# Design review: a nanobody against a ribonuclease P protein component

The target is the ribonuclease P protein component from Candidatus Uhrbacteria, possibly one domain of it.

Target: MLTRPQRLVREEDFTRVYRRGRQARGGWLTLRVGPGLRGQTRFGIVVPNAVVARAVNRNRIRRQLRALIAHEFSTFPNGFDCIFQVHASPPRTMAEIKAEFMQVREKLNRHS

Starting nanobody, numbered straight along the chain: EVQLVESGGGLVQAGGSLRLSCVASGIGASVDYMAWYRQPPGNERDWVATIWDDDTYYADSVKGRFTVSRDNAKNTLYLQMNSLEPEDTATYYCWDIFKQIWGQGTLVTVSS

Here is the predicted structure of the unmutated complex.
């Protein structure tokens, strides 16, 4: 599980990633990676009410994404700020969610 | 595949200067999205600086003393290190952010 220092919480940090970050867009999930100002890489998860209307479903996808981030964190070096944004209705199973999670990571690498 | 090779490390007296190079080679090599890290003896690898297209970012411990630059024609990333302190002693690594490739490292030793 990500600790508090590993979470992106300040509005100005989100804004910097949105403005300066590089993104990869999947069918329902977008990953943005931008330069960080801290020594540790931090992650933000954005699940808009307009996209996922029920709180129970928003909390479920946040929990699932946090688990994937925690599992894959050791493969990404420090110094960056990342945002996972849900932009369309997510699937329910962890297997389907992991598939898109890994796809957007791979797309970002290929875009370089 | 892309390979990164660092050079320029060595022994230097405190207060001195040193310039490190990181040459990217292979099909698709570029130095537009790169970072420098350092690993002090017996410690974890710490973030030092990032070049992100036209922008540069620095860890607090090196701001004002270290400068990242690049020569796109040579696919080479540089780290200019001034006002070196014994605490800067480390193996320095370059890292390609999106290809997720590390160089082999170059040792910098700063004597008191």
């Amino acid at each position: 599980m990500l600790t508090r220092p590993q979470r992106l919480v300040r509005e100005e940090d989100f804004t910097r990633v949105y403005r300066r970050g590089r993104q990869a867009r999947g069918g329902w999930l977008t990953l943005r990676v931008g330069p960080g100002l801290r020594g540790q890489t931090r992650f933000g998860i954005v699940v808009p009410n307009a996209v996922v209307a029920r709180a129970v479903n928003r909390n479920r996808i946040r929990r699932q994404l946090r688990a994937l981030i925690a599992h894959e964190f050791s493969t990404f070096p420090n110094g960056f700020d990342c945002i996972f944004q849900v932009h369309a209705s997510p699937p329910r199973t962890m297997a389907e969610i992991k598939a898109e999670f890994m796809q957007v990571r791979e797309k970002l690498n290929r875009h370089s | 595949e892309v390979q990164l090779v660092e050079s320029g490390g060595g022994l230097v007296q405190a207060g001195g200067s040193l310039r490190l190079s990181c040459v990217a080679s292979g099909i698709g090599a570029s130095v537009d999205y790169m970072a420098w890290y350092r690993q002090p003896p017996g410690n974890e690898r710490d973030w030092v600086a990032t070049i992100w297209d036209d922008d540069t970012y620095y860890a607090d411990s090196v701001k004002g003393r270290f400068t990242v630059s690049r020569d796109n024609a040579k696919n080479t990333l540089y780290l200019q290190m001034n006002s070196l302190e014994p605490e800067d002693t480390a193996t320095y690594y370059c890292w390609d952010i999106f290809k997720q490739i590390w160089g082999q490292g170059t040792l910098v030793t700063v004597s008191s």

The structures described here are computed models, and the verdicts on binding are computed from them too; neither has been measured.

## Asp55Pro

It would seem that Asp55Pro leaves affinity for the target higher, by a plain margin in the prediction. Position 55 is in CDR2, where the starting Asp55 forms a salt bridge with the target's Arg20. Pro55 has no charge to offer and keeps only a slight contact with that arginine. Losing an ionic pair would normally count against a binder, so the modelled contacts do not explain this gain. The substitution is carried forward, and the binder with Pro55 becomes the incumbent.

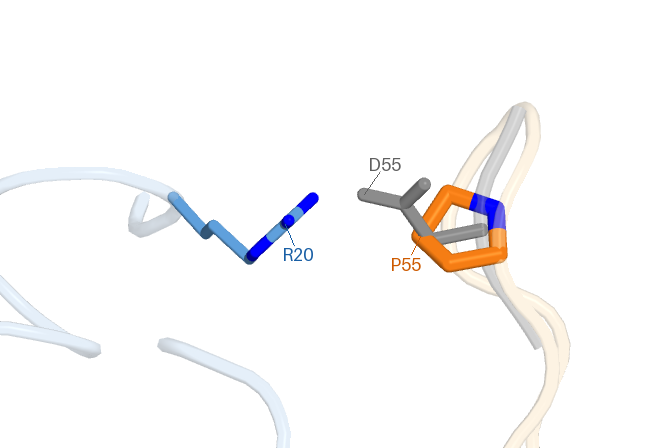
Close-up of Asp55Pro beside the target's Arg20, with the old side chain in gray, the new one in orange and the target residue in blue. Dashes in these pictures mark polar contacts in a single prediction; the text counts only contacts that most of the models share.

## Gln100Tyr

The Gln100Tyr variant is thought to leave this binder far less able to bind the target. Gln100 is in CDR3 and makes only light contact with the target's Phe76, Arg105 and Asn109. For the tyrosine version the model settles on no dependable placement, so there are no new contacts to compare. Tyrosine is larger than glutamine and may be hard to fit here, but that is only an inference. The incumbent keeps Gln100.

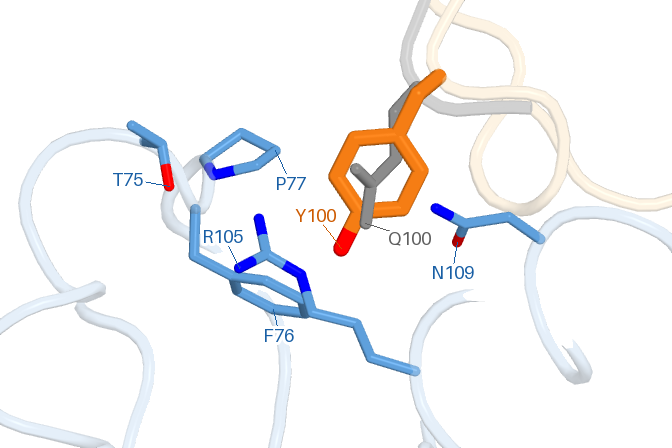
Close-up of Gln100Tyr with the target's Thr75, Phe76, Pro77, Arg105 and Asn109.

## Ile97Phe

The binder bearing Ile97Phe is predicted to outperform the incumbent plainly. Ile97, in CDR3, rests against a single target residue, Phe80. Phe97 keeps that contact and adds the target's Arg22, Val33 and Leu108. Nearby, Trp52 gains Arg22, Pro55 gains a firmer contact with Arg20, and Phe98 gains Asn109. In exchange, Trp52 and Phe98 both let go of Val33, and Phe98 also leaves Leu108. The likely reason for the gain is size: the larger aromatic side chain covers more of a mostly greasy patch. Phe97 joins the incumbent.

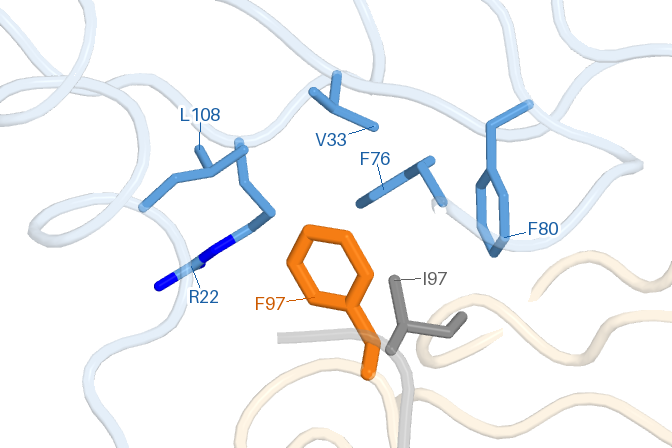
Close-up of Ile97Phe with the target's Arg22, Val33, Phe76, Phe80 and Leu108.

## Gln100Tyr, now alongside Phe97

Carrying Gln100Tyr, the binder is probably a far weaker one than the incumbent. This time the model does place the tyrosine. Gln100 touches the target's Asn109; Tyr100 keeps that contact, adds a hydrogen bond to the same residue and reaches Pro77. Tyr57 also picks up the target's Arg16. The costs fall on the framework: Tyr37 loses Pro77, while Trp47 loses Asn78 and Gly79. One reading is that the bulkier side chain gains its own contacts by displacing those of its neighbours. Gln100 stays.

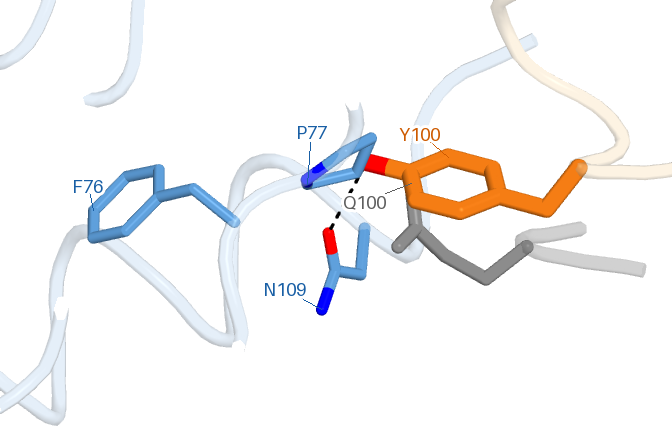
Close-up of Gln100Tyr with the target's Phe76, Pro77 and Asn109.

## Asp54Gly + Phe98Asp

The binder with Asp54Gly and Phe98Asp is predicted to outbind the incumbent by a plain margin. Position 54, in CDR2, has no steady contact with the target before or after. Position 98, in CDR3, changes character. Phe98 lies against the target's Arg22, Asn109 and Arg110, whereas Asp98 forms a salt bridge with Arg22, stays against Arg110 and hydrogen-bonds through its side chain to that residue's backbone. Pro55 loses its contact with Arg20. A negative charge plausibly suits a site with two arginines, but the substitutions arrive together, so the gain cannot be assigned to either one. Both are carried forward.

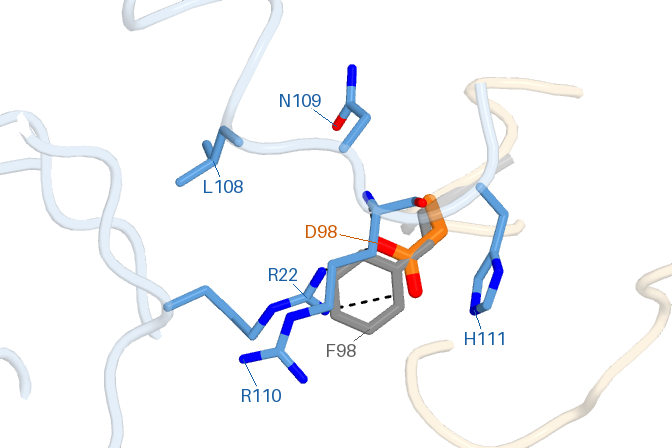
Close-up of Phe98Asp with the target's Arg22, Leu108, Asn109, Arg110 and His111.

## Tyr33Lys + Phe97Ile

It would seem that Tyr33Lys with Phe97Ile leaves affinity for the target much lower, as predicted. Tyr33, in CDR1, lies against the target's Arg22; Lys33 has no steady contact. Ile97 falls back to touching Phe80 alone, giving up Arg22, Val33 and Leu108. Trp95 also loses Phe80, and Asp98 loses its hydrogen bond to the backbone of Arg110, while Trp47 gains Gly39. Lysine and arginine carry like charges and would be expected to repel, and the smaller isoleucine covers less surface. How much each substitution costs is not separable here. The incumbent is unchanged.

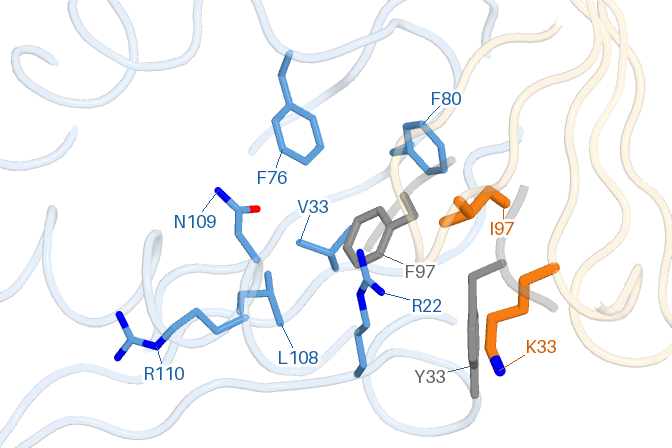
Close-up of Phe97Ile and Tyr33Lys with the target's Arg22, Val33, Phe76, Phe80, Leu108, Asn109 and Arg110.

## Trp52Phe + Tyr57Trp

The variant with Trp52Phe and Tyr57Trp is thought to leave this binder far less able to bind the target. Both positions are in CDR2. In the incumbent, Trp52 lies over the target's Arg22, Gly34, Pro35 and Phe80 and hydrogen-bonds to the backbone of Arg20, while Tyr57 covers Pro35 and Leu37. The model gives the double variant no reliable placement, so its contacts cannot be read. Phenylalanine is smaller than tryptophan and has no polar group to replace that hydrogen bond, which may contribute. The pair leaves open which substitution does the harm, and neither is kept.

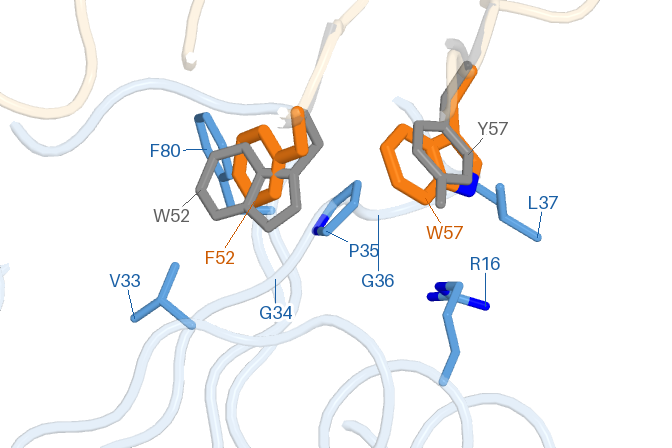
Close-up of Trp52Phe and Tyr57Trp, laid onto the earlier design's pose, with the target's Arg16, Val33, Gly34, Pro35, Gly36, Leu37 and Phe80.

## Tyr57Val

The binder bearing Tyr57Val is predicted to underperform the incumbent by a wide margin. Tyr57 covers the target's Pro35 and Leu37; Val57 holds on to Leu37 only. Elsewhere Trp52 loses Gly34, and Asp98 loses its hydrogen bond to the backbone of Arg110. Here the substitution stands alone, so the predicted loss belongs to position 57. Valine is smaller and lacks an aromatic ring, which probably leaves this edge of the site poorly covered. Tyr57 remains.

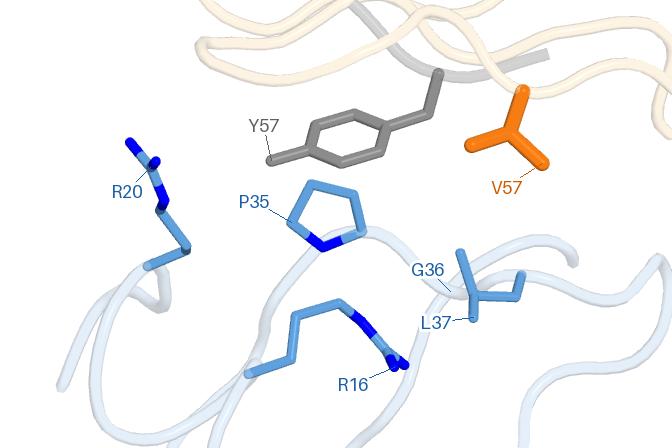
Close-up of Tyr57Val with the target's Arg16, Arg20, Pro35, Gly36 and Leu37.

## Tyr33Ile + Pro55Tyr

Carrying Tyr33Ile and Pro55Tyr, the binder is probably no different from the incumbent. Ile33 keeps the contact with the target's Arg22. Tyr55 lies against Arg20, where Pro55 has only a slight touch. Trp52 adds Gly21 and Val33, and Tyr57 adds a hydrogen bond to Arg20, but Asp98 loses the one to the backbone of Arg110. More contacts do not bring a better prediction, and opposing effects of the two substitutions could be hidden in the tie. The incumbent stays as it is.

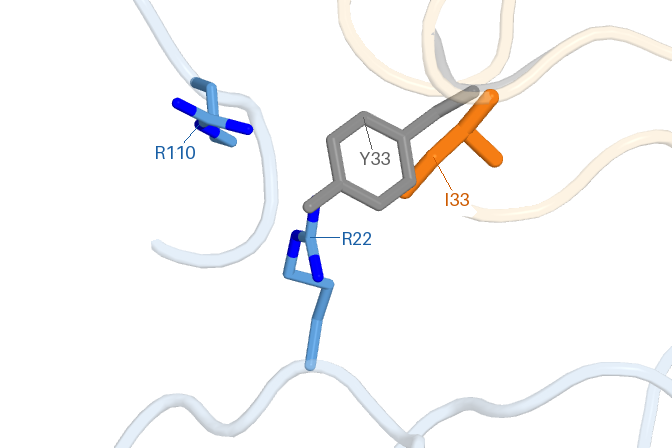
Close-up of Tyr33Ile with the target's Arg22 and Arg110.

## Tyr57Leu + Lys99Pro

The binder with Tyr57Leu and Lys99Pro is predicted to underperform the incumbent severely. Tyr57 covers the target's Pro35 and Leu37, and Lys99, in CDR3, lies against His111. The model finds no trustworthy placement for the double variant, so neither new side chain has contacts worth reading. Leucine, like valine, lacks the aromatic ring of tyrosine, but this pair alone cannot say whether position 57 or position 99 matters more. Both substitutions are set aside.

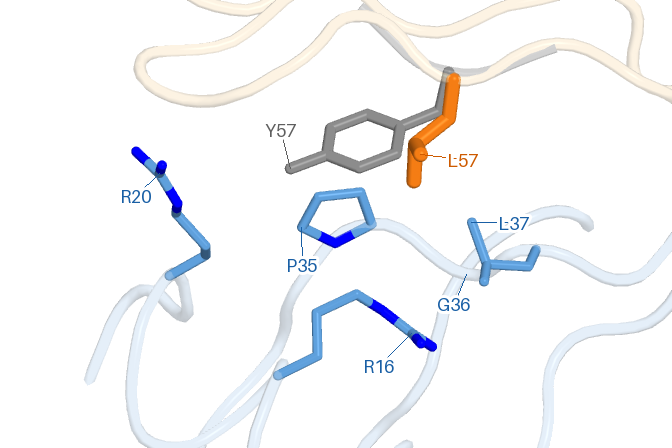
Close-up of Tyr57Leu, laid onto the earlier design's pose, with the target's Arg16, Arg20, Pro35, Gly36 and Leu37.

## Tyr57Ser + Asp98Ser

It would seem that Tyr57Ser with Asp98Ser leaves affinity for the target much lower, again as a prediction. The incumbent's Tyr57 covers Pro35 and Leu37 of the target, and its Asp98 pairs with Arg22 and holds Arg110. No dependable arrangement emerges for the variant. Serine is small and uncharged, so it can neither cover a surface as tyrosine does nor form a salt bridge as aspartate does. Either loss could matter, and their shares are unknown. The incumbent keeps both residues.

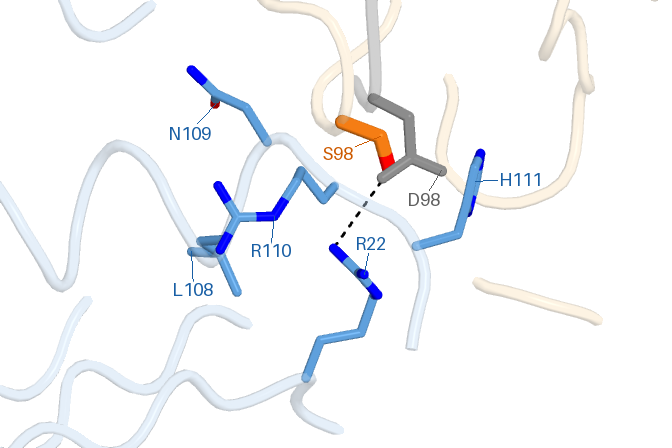
Close-up of Asp98Ser with the target's Arg22, Leu108, Asn109, Arg110 and His111.

## Lys99Pro

The Lys99Pro variant is thought to leave this binder far less able to bind the target. Lys99 touches the target's His111, and with proline there the model again has no placement to trust. Tested by itself, this substitution is enough for a large predicted loss, so Tyr57Leu need not be to blame for the earlier failure of the pair. Proline restricts the backbone, which may not suit this part of CDR3. Lys99 is retained.

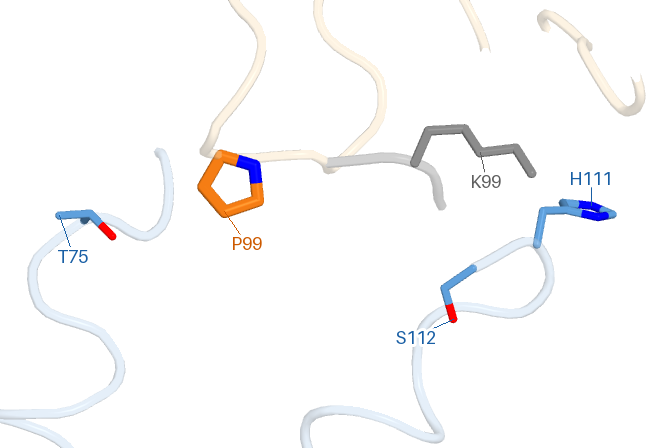
Close-up of Lys99Pro, laid onto the earlier design's pose, with the target's Thr75, His111 and Ser112.

## Lys99His

The binder bearing Lys99His is predicted to perform like the incumbent. His99 has only a faint contact with the target's His111, less than Lys99 makes, and Asp98 loses its hydrogen bond to the backbone of Arg110. Neither change moves the prediction noticeably. This suggests that the lysine's own contact is not essential, and that the trouble with proline lies in proline itself. With no gain to keep, Lys99 stays.

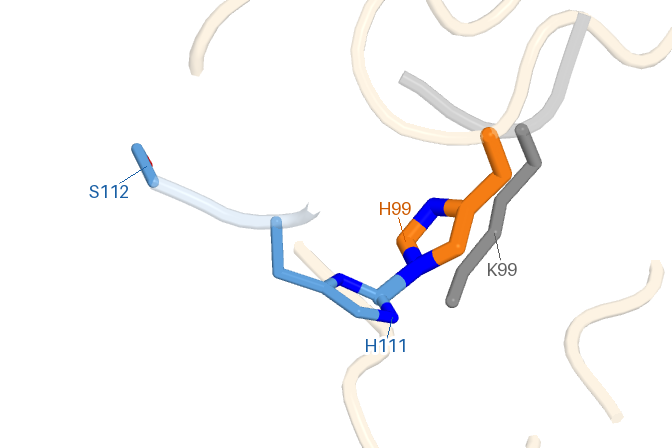
Close-up of Lys99His with the target's His111 and Ser112.

## Trp52Tyr

Carrying Trp52Tyr, the binder is probably a weaker one than the incumbent, by a plain rather than a large margin. Tyr52 still lies over the target's Arg22, Gly34, Pro35 and Phe80, but its hydrogen bond goes to the backbone of Val33 instead of Arg20. Asp98 now bonds to Arg110 backbone to backbone rather than through its side chain, and Lys99 gains a hydrogen bond to the backbone of Arg110. Tyrosine's smaller ring may fill the space less well, though much of the contact survives. Trp52 stays.

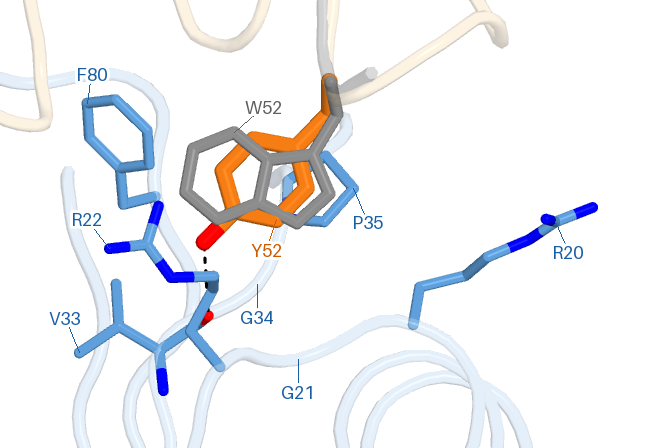
Close-up of Trp52Tyr with the target's Arg20, Gly21, Arg22, Val33, Gly34, Pro35 and Phe80.

## Trp52Met

The binder with Trp52Met is predicted to underperform the incumbent by a wide margin. Trp52's broad contact and its hydrogen bond to the backbone of Arg20 have no readable replacement, because the model cannot place the methionine variant with any assurance. Methionine is greasy but not aromatic, and it lacks a polar group suited to that hydrogen bond. Greasiness alone seems insufficient here. Trp52 stays once more.

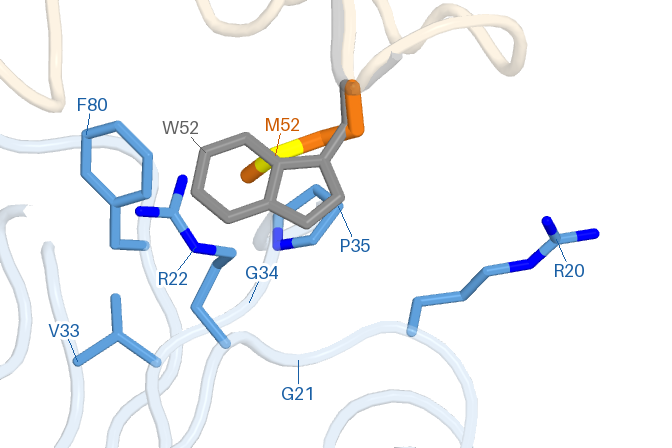
Close-up of Trp52Met, laid onto the earlier design's pose, with the target's Arg20, Gly21, Arg22, Val33, Gly34, Pro35 and Phe80.

## Gln100Ser

It would seem that Gln100Ser leaves affinity for the target where it was, in the prediction. Gln100 touches the target's Asn109; Ser100 makes a hydrogen bond to it instead. Both side chains are polar and smaller than tyrosine, which fits the idea that bulk is the problem at this position. The incumbent keeps Gln100.

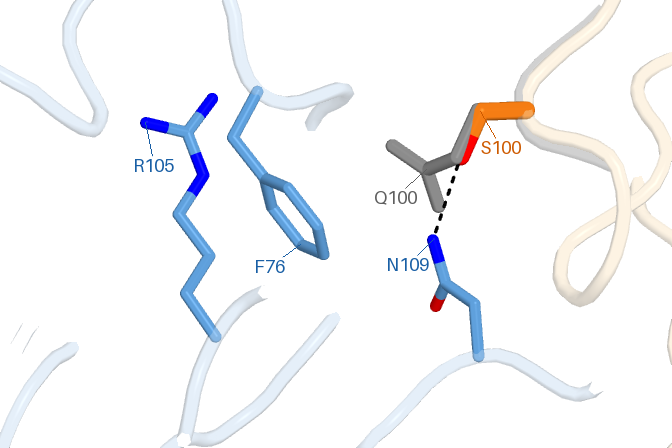
Close-up of Gln100Ser with the target's Phe76, Arg105 and Asn109.

## The overall best

The best design carries Asp54Gly, Asp55Pro, Ile97Phe and Phe98Asp, and is predicted to bind far better than the starting nanobody.

Final design: EVQLVESGGGLVQAGGSLRLSCVASGIGASVDYMAWYRQPPGNERDWVATIWDGPTYYADSVKGRFTVSRDNAKNTLYLQMNSLEPEDTATYYCWDFDKQIWGQGTLVTVSS

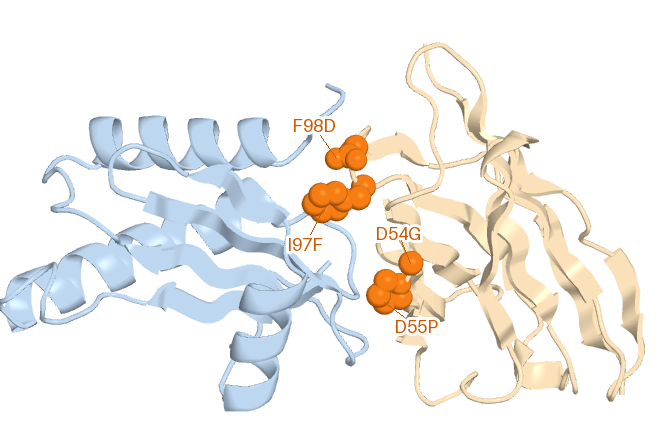
The whole final complex, with the target in pale blue, the binder in pale orange and the side chains that differ from the start as orange spheres.

## What this target wants from a binder

The predictions favor broad aromatic cover over the target's Pro35, Leu37 and Phe80, with a negative charge near Arg22 and Arg110. Trp52 is the clearest anchor: tyrosine costs something and methionine costs much more. Tyr57 also looks important, since valine alone brings a large predicted loss; leucine, serine and tryptophan fail there only in company. At position 97, phenylalanine is favored over isoleucine.

Aspartate at 98 looks well matched to the arginines, but no step isolates its value. Its hydrogen bond to the backbone of Arg110 seems dispensable, as it disappears in two variants predicted to match the incumbent. At 55, proline is favored over aspartate for reasons the contacts do not show, and tyrosine is tolerated alongside Ile33. The contribution of Gly54 is unresolved.

Position 100 favors a modest polar side chain: glutamine and serine look equivalent, while tyrosine fares badly on two backgrounds. Position 99 accepts lysine or histidine but not proline. At 33, tyrosine is a sound default; isoleucine is tolerated alongside Tyr55, and lysine facing Arg22 is a doubtful choice, though it was tried only with Phe97Ile. Above all, a new contact is not a gain by itself: Tyr100 makes more of its own and is still predicted to weaken the binder.